Substitutions in a nanobody against UPF0102 protein XPR_3720

The target is UPF0102 protein XPR_3720 from Xanthomonas arboricola pv. pruni: MPAARQQRGAAVEAAARALLEQAGLRLVVGNANYRGGELDLVMRDGQALVFVEVRYRRDNRFGGGAASVDARKRRKLVLAAQLFLAHHPALATLPCRFDVVEASGEPPVLNWIRDAFRADDC

The starting nanobody, numbered sequentially along its chain, is: QVQLVESVGGLVQPGDSLRLSCAASGPTFDDYSMAWFRQVPGKEREFVSHILRGGTTIYADSVEGRFTISRDSAKRTVYLQMNTLAPEDTAAYYCAASNSRRLFITPGNPQVSWGQGTLVTVSS

The two are predicted to dock like this:
Amino acid sequence: MPAARQQRGAAVEAAARALLEQAGLRLVVGNANYRGGELDLVMRDGQALVFVEVRYRRDNRFGGGAASVDARKRRKLVLAAQLFLAHHPALATLPCRFDVVEASGEPPVLNWIRDAFRADDC
Amino acid sequence: QVQLVESVGGLVQPGDSLRLSCAASGPTFDDYSMAWFRQVPGKEREFVSHILRGGTTIYADSVEGRFTISRDSAKRTVYLQMNTLAPEDTAAYYCAASNSRRLFITPGNPQVSWGQGTLVTVSS
Repeated sequence: MPAARQQRGAAVEAAARALLEQAGLRLVVGNANYRGGELDLVMRDGQALVFVEVRYRRDNRFGGGAASVDARKRRKLVLAAQLFLAHHPALATLPCRFDVVEASGEPPVLNWIRDAFRADDC
Repeated sequence: QVQLVESVGGLVQPGDSLRLSCAASGPTFDDYSMAWFRQVPGKEREFVSHILRGGTTIYADSVEGRFTISRDSAKRTVYLQMNTLAPEDTAAYYCAASNSRRLFITPGNPQVSWGQGTLVTVSS
């Protein structure tokens, strides 16, 4: 049995995926893992490829705003995205963005932050 | 498109250091993200290091701590300082550049400019 913490993380990721799919995005892959970084959800929004970081917070008032992901985490996400695209050359020509879905409170409430940061801003 | 020319590589011993440079010709060097890739014969090009146009540096796990990417805008040059070289670092090294705001530097991206490649051999 996975630990209760791991089960909550998976449930929050599934809820984030459902939120994004209801908004019209399509899943490309979930839980893509690379040495040095991982991608929670890779989604397609029409012509754009969207790398989604899913975060759980205990307090639904913290986080928010544009820059909820620190510079170290942003570097890991950009590295993981770089490696993902190296393994998926058919997707490498698509414009990319990074989104964040914050889950907060119990029961969790989701907050989708579109275009939370860009690789070229780092 | 920008034209990229790598320095001559070399044959070195394990533990040695080597510095590669890549000179870029063309307009607006500061608008480019630059990267190094490497390729062992029979395998795909693999990512080594990336310097984003904002100055952030990113390294593949296999080279982090040993390799350093940097750029000199006045000389329109990107560098790869390779320390503590090991036989597994033997490869053809390629400089790459892109001025795209939303596309990554990857072998599958046709907007990426590539250098000719330079061979680094680390003997055993």

All structures and binding outcomes here come from prediction; none has been measured.

Q: Nanobody Arg101, in CDR3, only grazes target Arg118 and Asp120. What happens when R101G removes its side chain?

A: The substitution is predicted to be neutral, so the starting design remains the parent, the best design so far on which each step builds. The Gly101 backbone hydrogen-bonds to target Arg118, while nanobody Leu52 gains contact with target Ala119 and nanobody Arg53 a salt bridge to target Asp121.

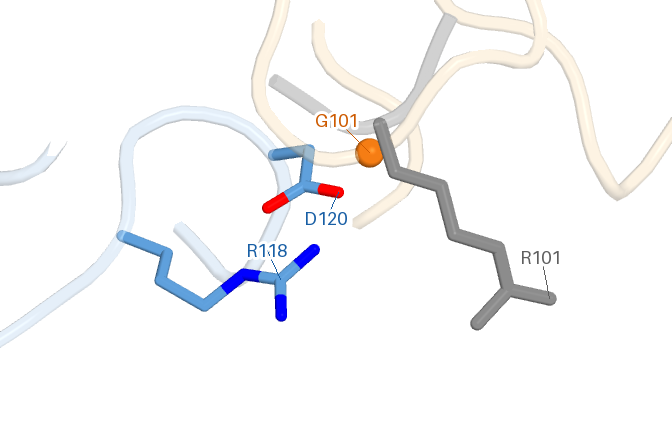
R101G is shown with the old side chain in gray, the new residue in orange, and target Arg118 and Asp120 in blue. Only one of the repeated predictions is pictured each time, with dashes for its possible hydrogen bonds; the text follows the consensus of the predictions, so the two can differ.

Q: Ile58 in CDR2 rests against Val78 and Leu79 on a target helix. How does I58W fare?

A: It comes out far behind in the prediction and is dropped. The nanobody cannot be placed reliably, so there are no new contacts to interpret. Tryptophan may simply be too bulky here.

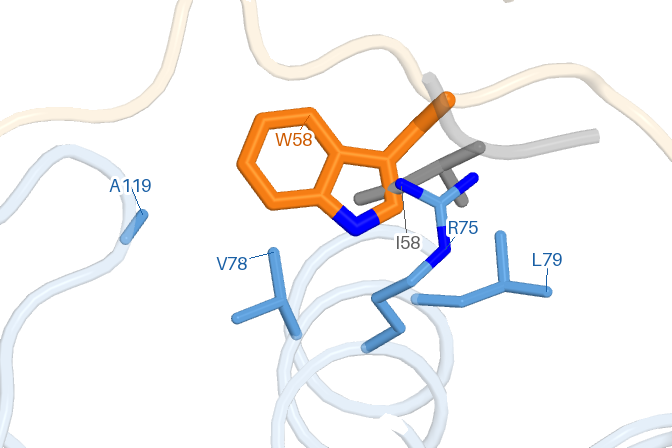
I58W is shown with target Arg75, Val78, Leu79 and Ala119.

Q: Thr106 in CDR3 lies against target Leu85 and Ala92. What does T106A do?

A: Computed binding stays about level, and the parent is kept. Alanine only brushes target Ala92, suggesting that threonine's packing contributes little.

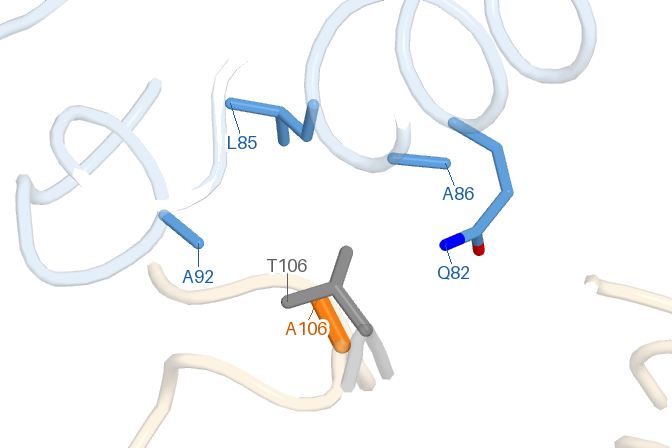
T106A is shown with target Gln82, Leu85, Ala86 and Ala92.

Q: Leu52 in CDR2 makes glancing contact with target Ala119 and Cys122. What follows from L52V?

A: The modelled interface is about as good as before, and leucine stays. Valine meets target Asp120, while nanobody His50 loses its hydrogen bond to target Gln82. The two changes may offset each other.

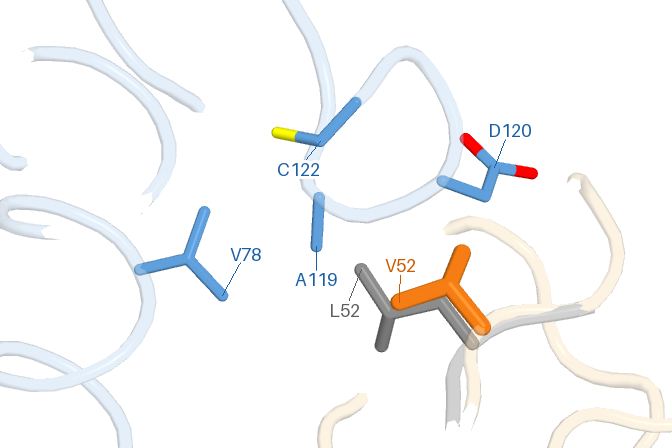
L52V is shown with target Val78, Ala119, Asp120 and Cys122.

Q: Thr56 in CDR2 touches target Arg75 and Cys122 and hydrogen-bonds to the latter's backbone. What is the effect of T56S?

A: The predicted effect is negligible, leaving the parent unchanged. Serine keeps the Cys122 contacts and adds a bond between backbones, but loses Arg75; nanobody Thr106 also leaves target Leu85. The retained hydroxyl probably matters more than threonine's methyl group.

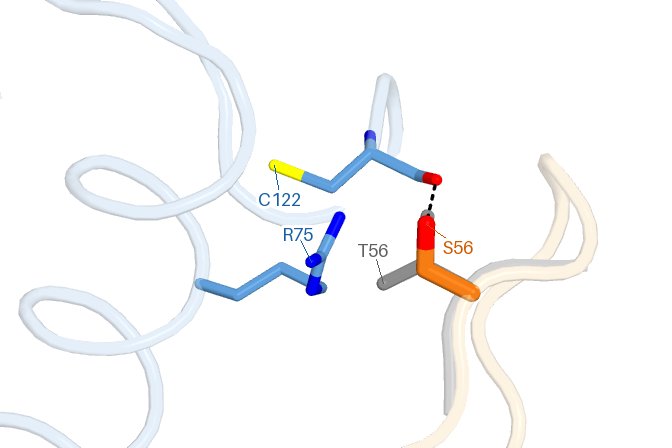
T56S is shown with target Arg75 and Cys122.

Q: Nanobody Leu52 still scarcely reaches target Ala119 and Cys122. How does L52F compare?

A: The modelled interface improves, and this design becomes the parent. Phe52 packs against target Val78 and Ala119. Its larger nonpolar ring plausibly fills space that leucine and valine leave open.

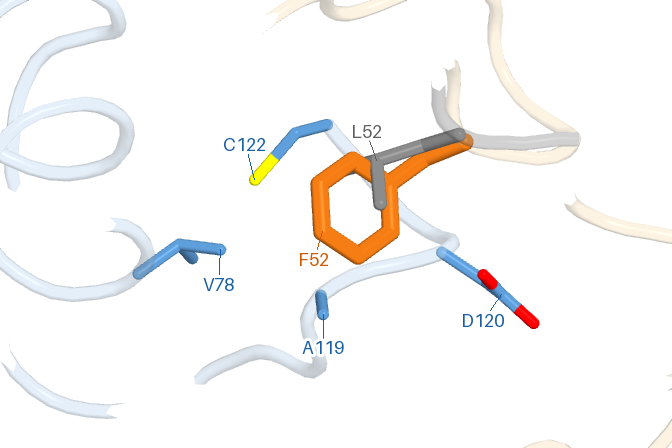
L52F is shown with target Val78, Ala119, Asp120 and Cys122.

Q: Nanobody Thr106 sits on target Leu85 and Ala92. What happens with T106H?

A: Computed binding goes up, and His106 joins Phe52 in the parent. Histidine keeps both contacts, reaches target Pro89 and hydrogen-bonds to the backbone of target Leu85. Its polar ring seems to offer reach that threonine and alanine lack. Elsewhere, nanobody Arg101 comes near the like-charged target Arg118.

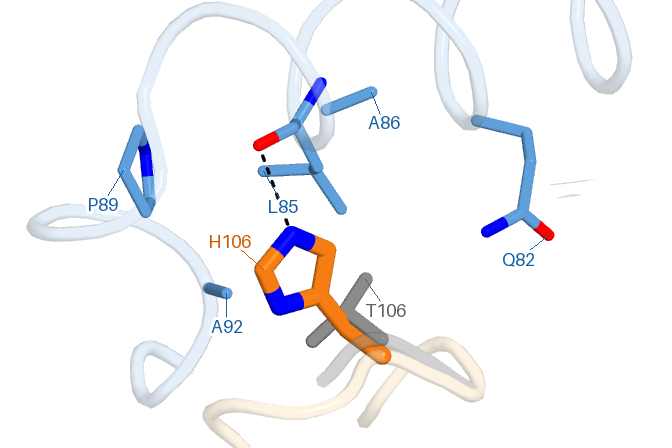
T106H is shown with target Gln82, Leu85, Ala86, Pro89 and Ala92.

Q: Gly55 in CDR2 lightly touches target Cys122. What does adding a side chain with G55S do?

A: This step is predicted to be deleterious and is not kept. Serine finds no consistent target contact, although nanobody Arg101 gains a salt bridge to target Asp121. The loop may need glycine's backbone freedom.

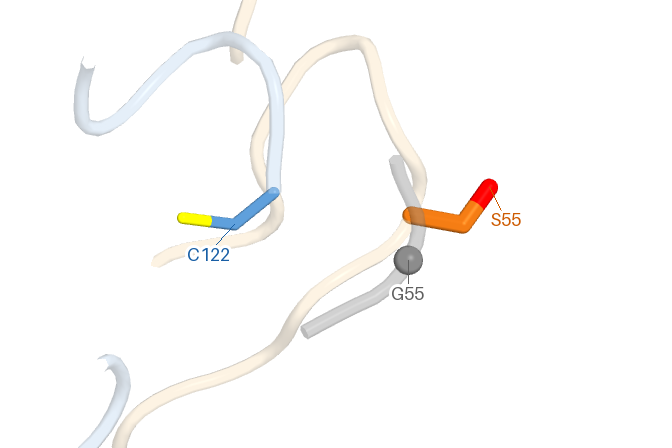
G55S is shown with target Cys122.

Q: Ile105 in CDR3 hydrogen-bonds through its backbone to target Gln82. How does I105Y turn out?

A: Computed binding goes down sharply, and isoleucine stays. No dependable bound arrangement emerges, leaving the cause uncertain. A bulky ring might disturb the loop shape that presents this backbone.

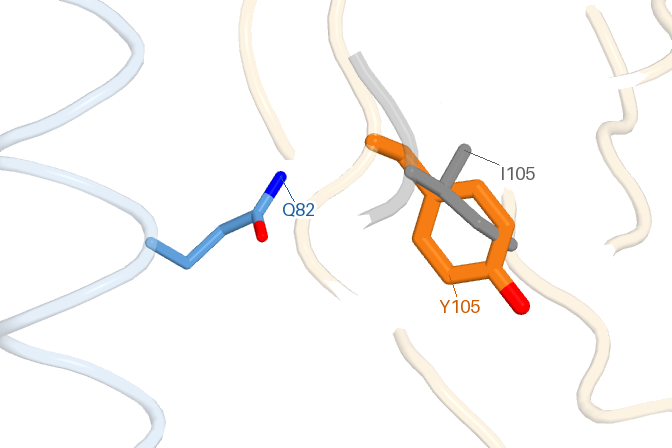
I105Y is shown with target Gln82.

Q: Tyr59 in CDR2 just brushes target Leu79. What comes of Y59H?

A: The predicted effect is negative, so tyrosine is retained. Histidine brushes the same residue, and the contacts do not explain the difference.

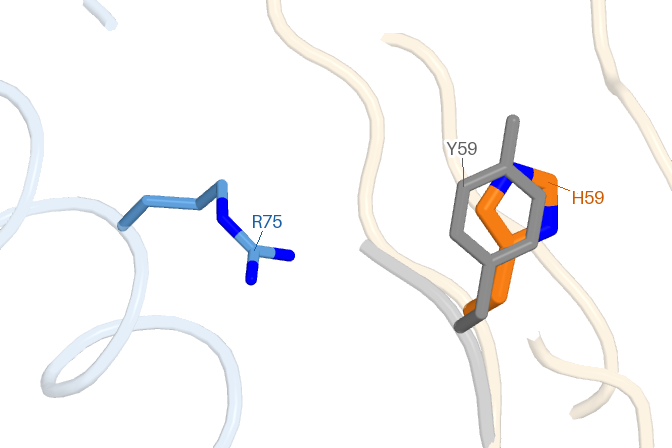
Y59H is shown with target Arg75.

Q: Arg53 in CDR2 lies against target Asp120 and forms a salt bridge with it. What does R53G do?

A: The modelled interface deteriorates greatly, and the parent stands. Glycine has no lasting target contact, and nanobody Leu103 loses target Leu94, although nanobody Arg101 now packs against target Asp120. Losing the charge pair is the likeliest cause.

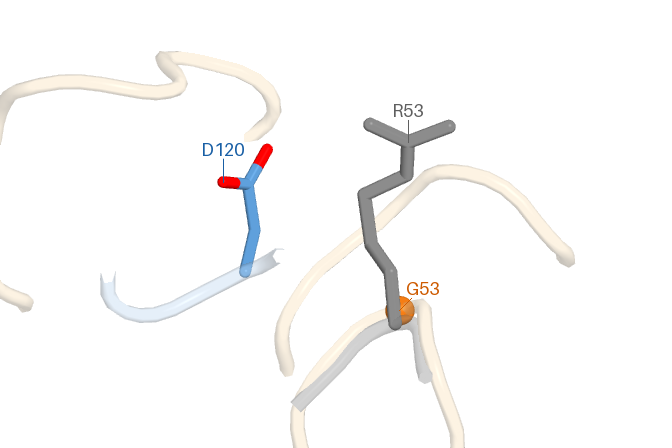
R53G is shown with target Asp120.

Q: Nanobody Phe52 contacts target Val78 and Ala119. What happens when F52Y adds a hydroxyl?

A: The predicted effect is strongly negative, and phenylalanine stays. Tyrosine keeps both contacts and adds target Asp120, while nanobody His50 loses its bond to target Gln82. That bond also vanishes with the neutral L52V, so the cost more plausibly lies in fitting a hydroxyl into a snug, largely nonpolar space.

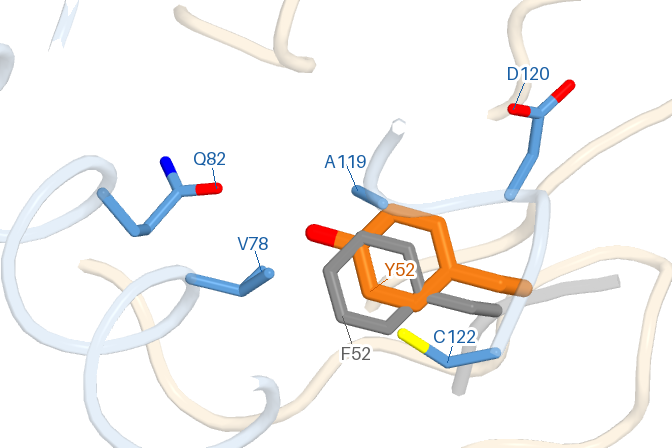
F52Y is shown with target Val78, Gln82, Ala119, Asp120 and Cys122.

Q: Nanobody Arg101 now rests against target Arg118, despite their like charges, and forms a salt bridge with target Asp120. How does R101T fare?

A: It comes out behind in the prediction and is set aside. Threonine hydrogen-bonds to target Arg118 but gives up the salt bridge. The earlier parent lacked that bridge, which may explain why R101G is neutral there.

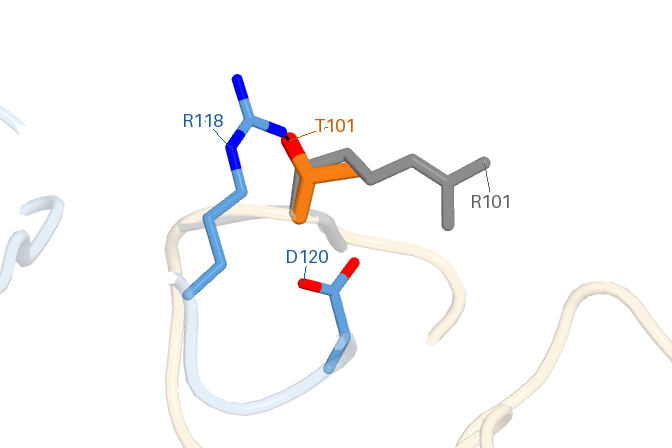
R101T is shown with target Arg118 and Asp120.

Q: Thr57 in CDR2 makes only marginal contact with target Arg75. What is the result of T57P?

A: It is predicted to be highly deleterious and is discarded. Proline holds no target contact, and nanobody His50 loses its bond to target Gln82, while nanobody Arg101 gains packing with target Asp120. Proline's constrained backbone and missing amide hydrogen may distort CDR2.

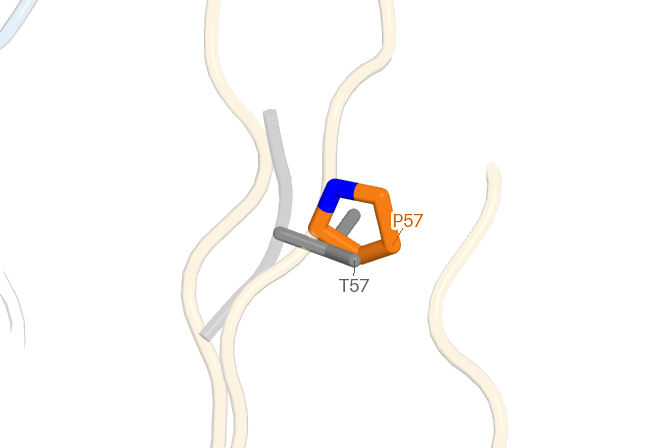
T57P is shown with no target residue near enough to draw.

Q: Arg102 in CDR3 touches target Pro95, pairs backbones with target Cys96 and forms a salt bridge with target Asp115, close to the positive target Arg118. What does R102Q do?

A: Computed binding goes down steeply, so arginine remains. Glutamine only packs against target Arg118. Losing the salt bridge and backbone hydrogen bond apparently outweighs any relief from charge repulsion.

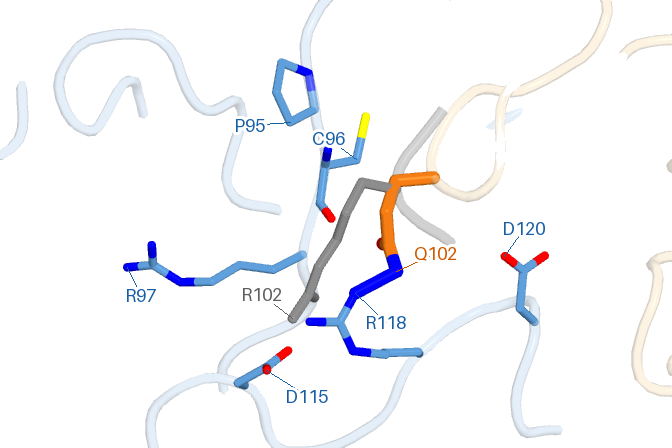
R102Q is shown with target Pro95, Cys96, Arg97, Asp115, Arg118 and Asp120.

Q: Ser100 in CDR3 skims target Asp120. What happens with S100T?

A: The step is predicted to be neutral and is not carried forward. Threonine makes no regular target contact. Nanobody Phe52 gains contact with target Cys122, and the backbone of nanobody Arg102 bonds to target Asp120, without evident benefit.

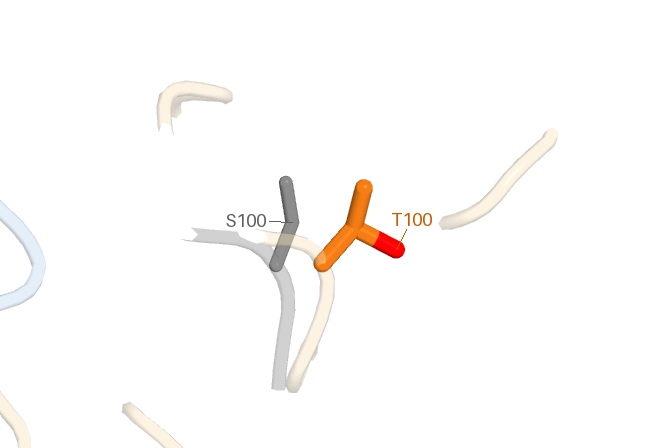
S100T is shown without target residues, as none is close enough.

Q: Nanobody Ser100 still skims target Asp120. How does the positively charged S100R compare?

A: It comes out about even in the prediction, and the parent is retained. Arginine finds no steady partner on the target, suggesting that this side chain lies outside the working interface.

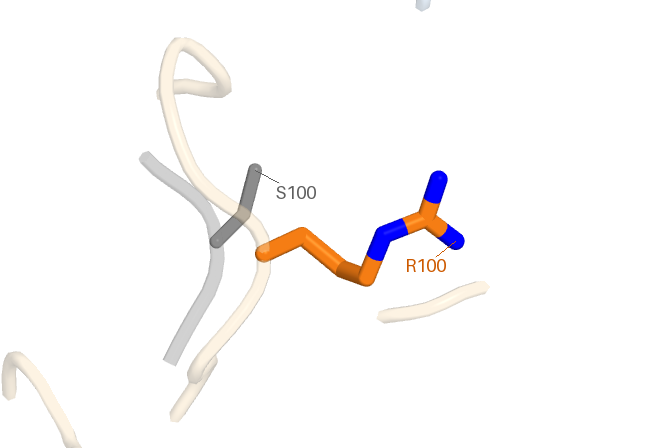
S100R is shown with no target residue in drawing range.

The best design overall carries L52F and T106H. It comes out far ahead of the start in the prediction, with moderate confidence in its modelled interface.

Its sequence is: QVQLVESVGGLVQPGDSLRLSCAASGPTFDDYSMAWFRQVPGKEREFVSHIFRGGTTIYADSVEGRFTISRDSAKRTVYLQMNTLAPEDTAAYYCAASNSRRLFIHPGNPQVSWGQGTLVTVSS

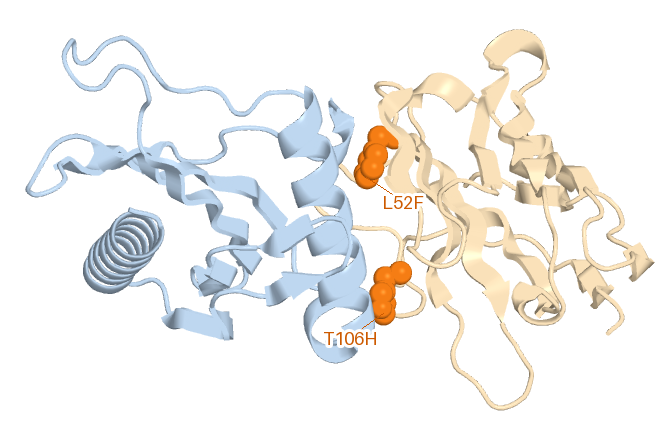
The final complex has the target in pale blue, the nanobody in pale orange, and the L52F and T106H side chains as orange spheres.

Against this target, the predictions favor nonpolar packing on the helical surface, supported by hydrogen bonds. At nanobody position 52 they prefer phenylalanine against target Val78 and Ala119, and at 106 histidine, reaching target Pro89 and the Leu85 backbone. Nanobody Ile58 covers target Val78, Leu79 and Gln82. Nanobody Phe47 and His50 also meet target Gln82, while nanobody Leu103 and Phe104 provide broad packing, though these four are untested by substitution.

The predictions also favor arginines at nanobody positions 53 and 102, paired with target Asp120 and Asp115 respectively, and less strongly at 101. Nanobody position 100 tolerates threonine or arginine, and 56 accepts serine. The nanobody changes they disfavor are removal of those salt bridges, bulky aromatics at 58 or 105, a ring hydroxyl at 52, serine at 55, proline at 57 and histidine at 59.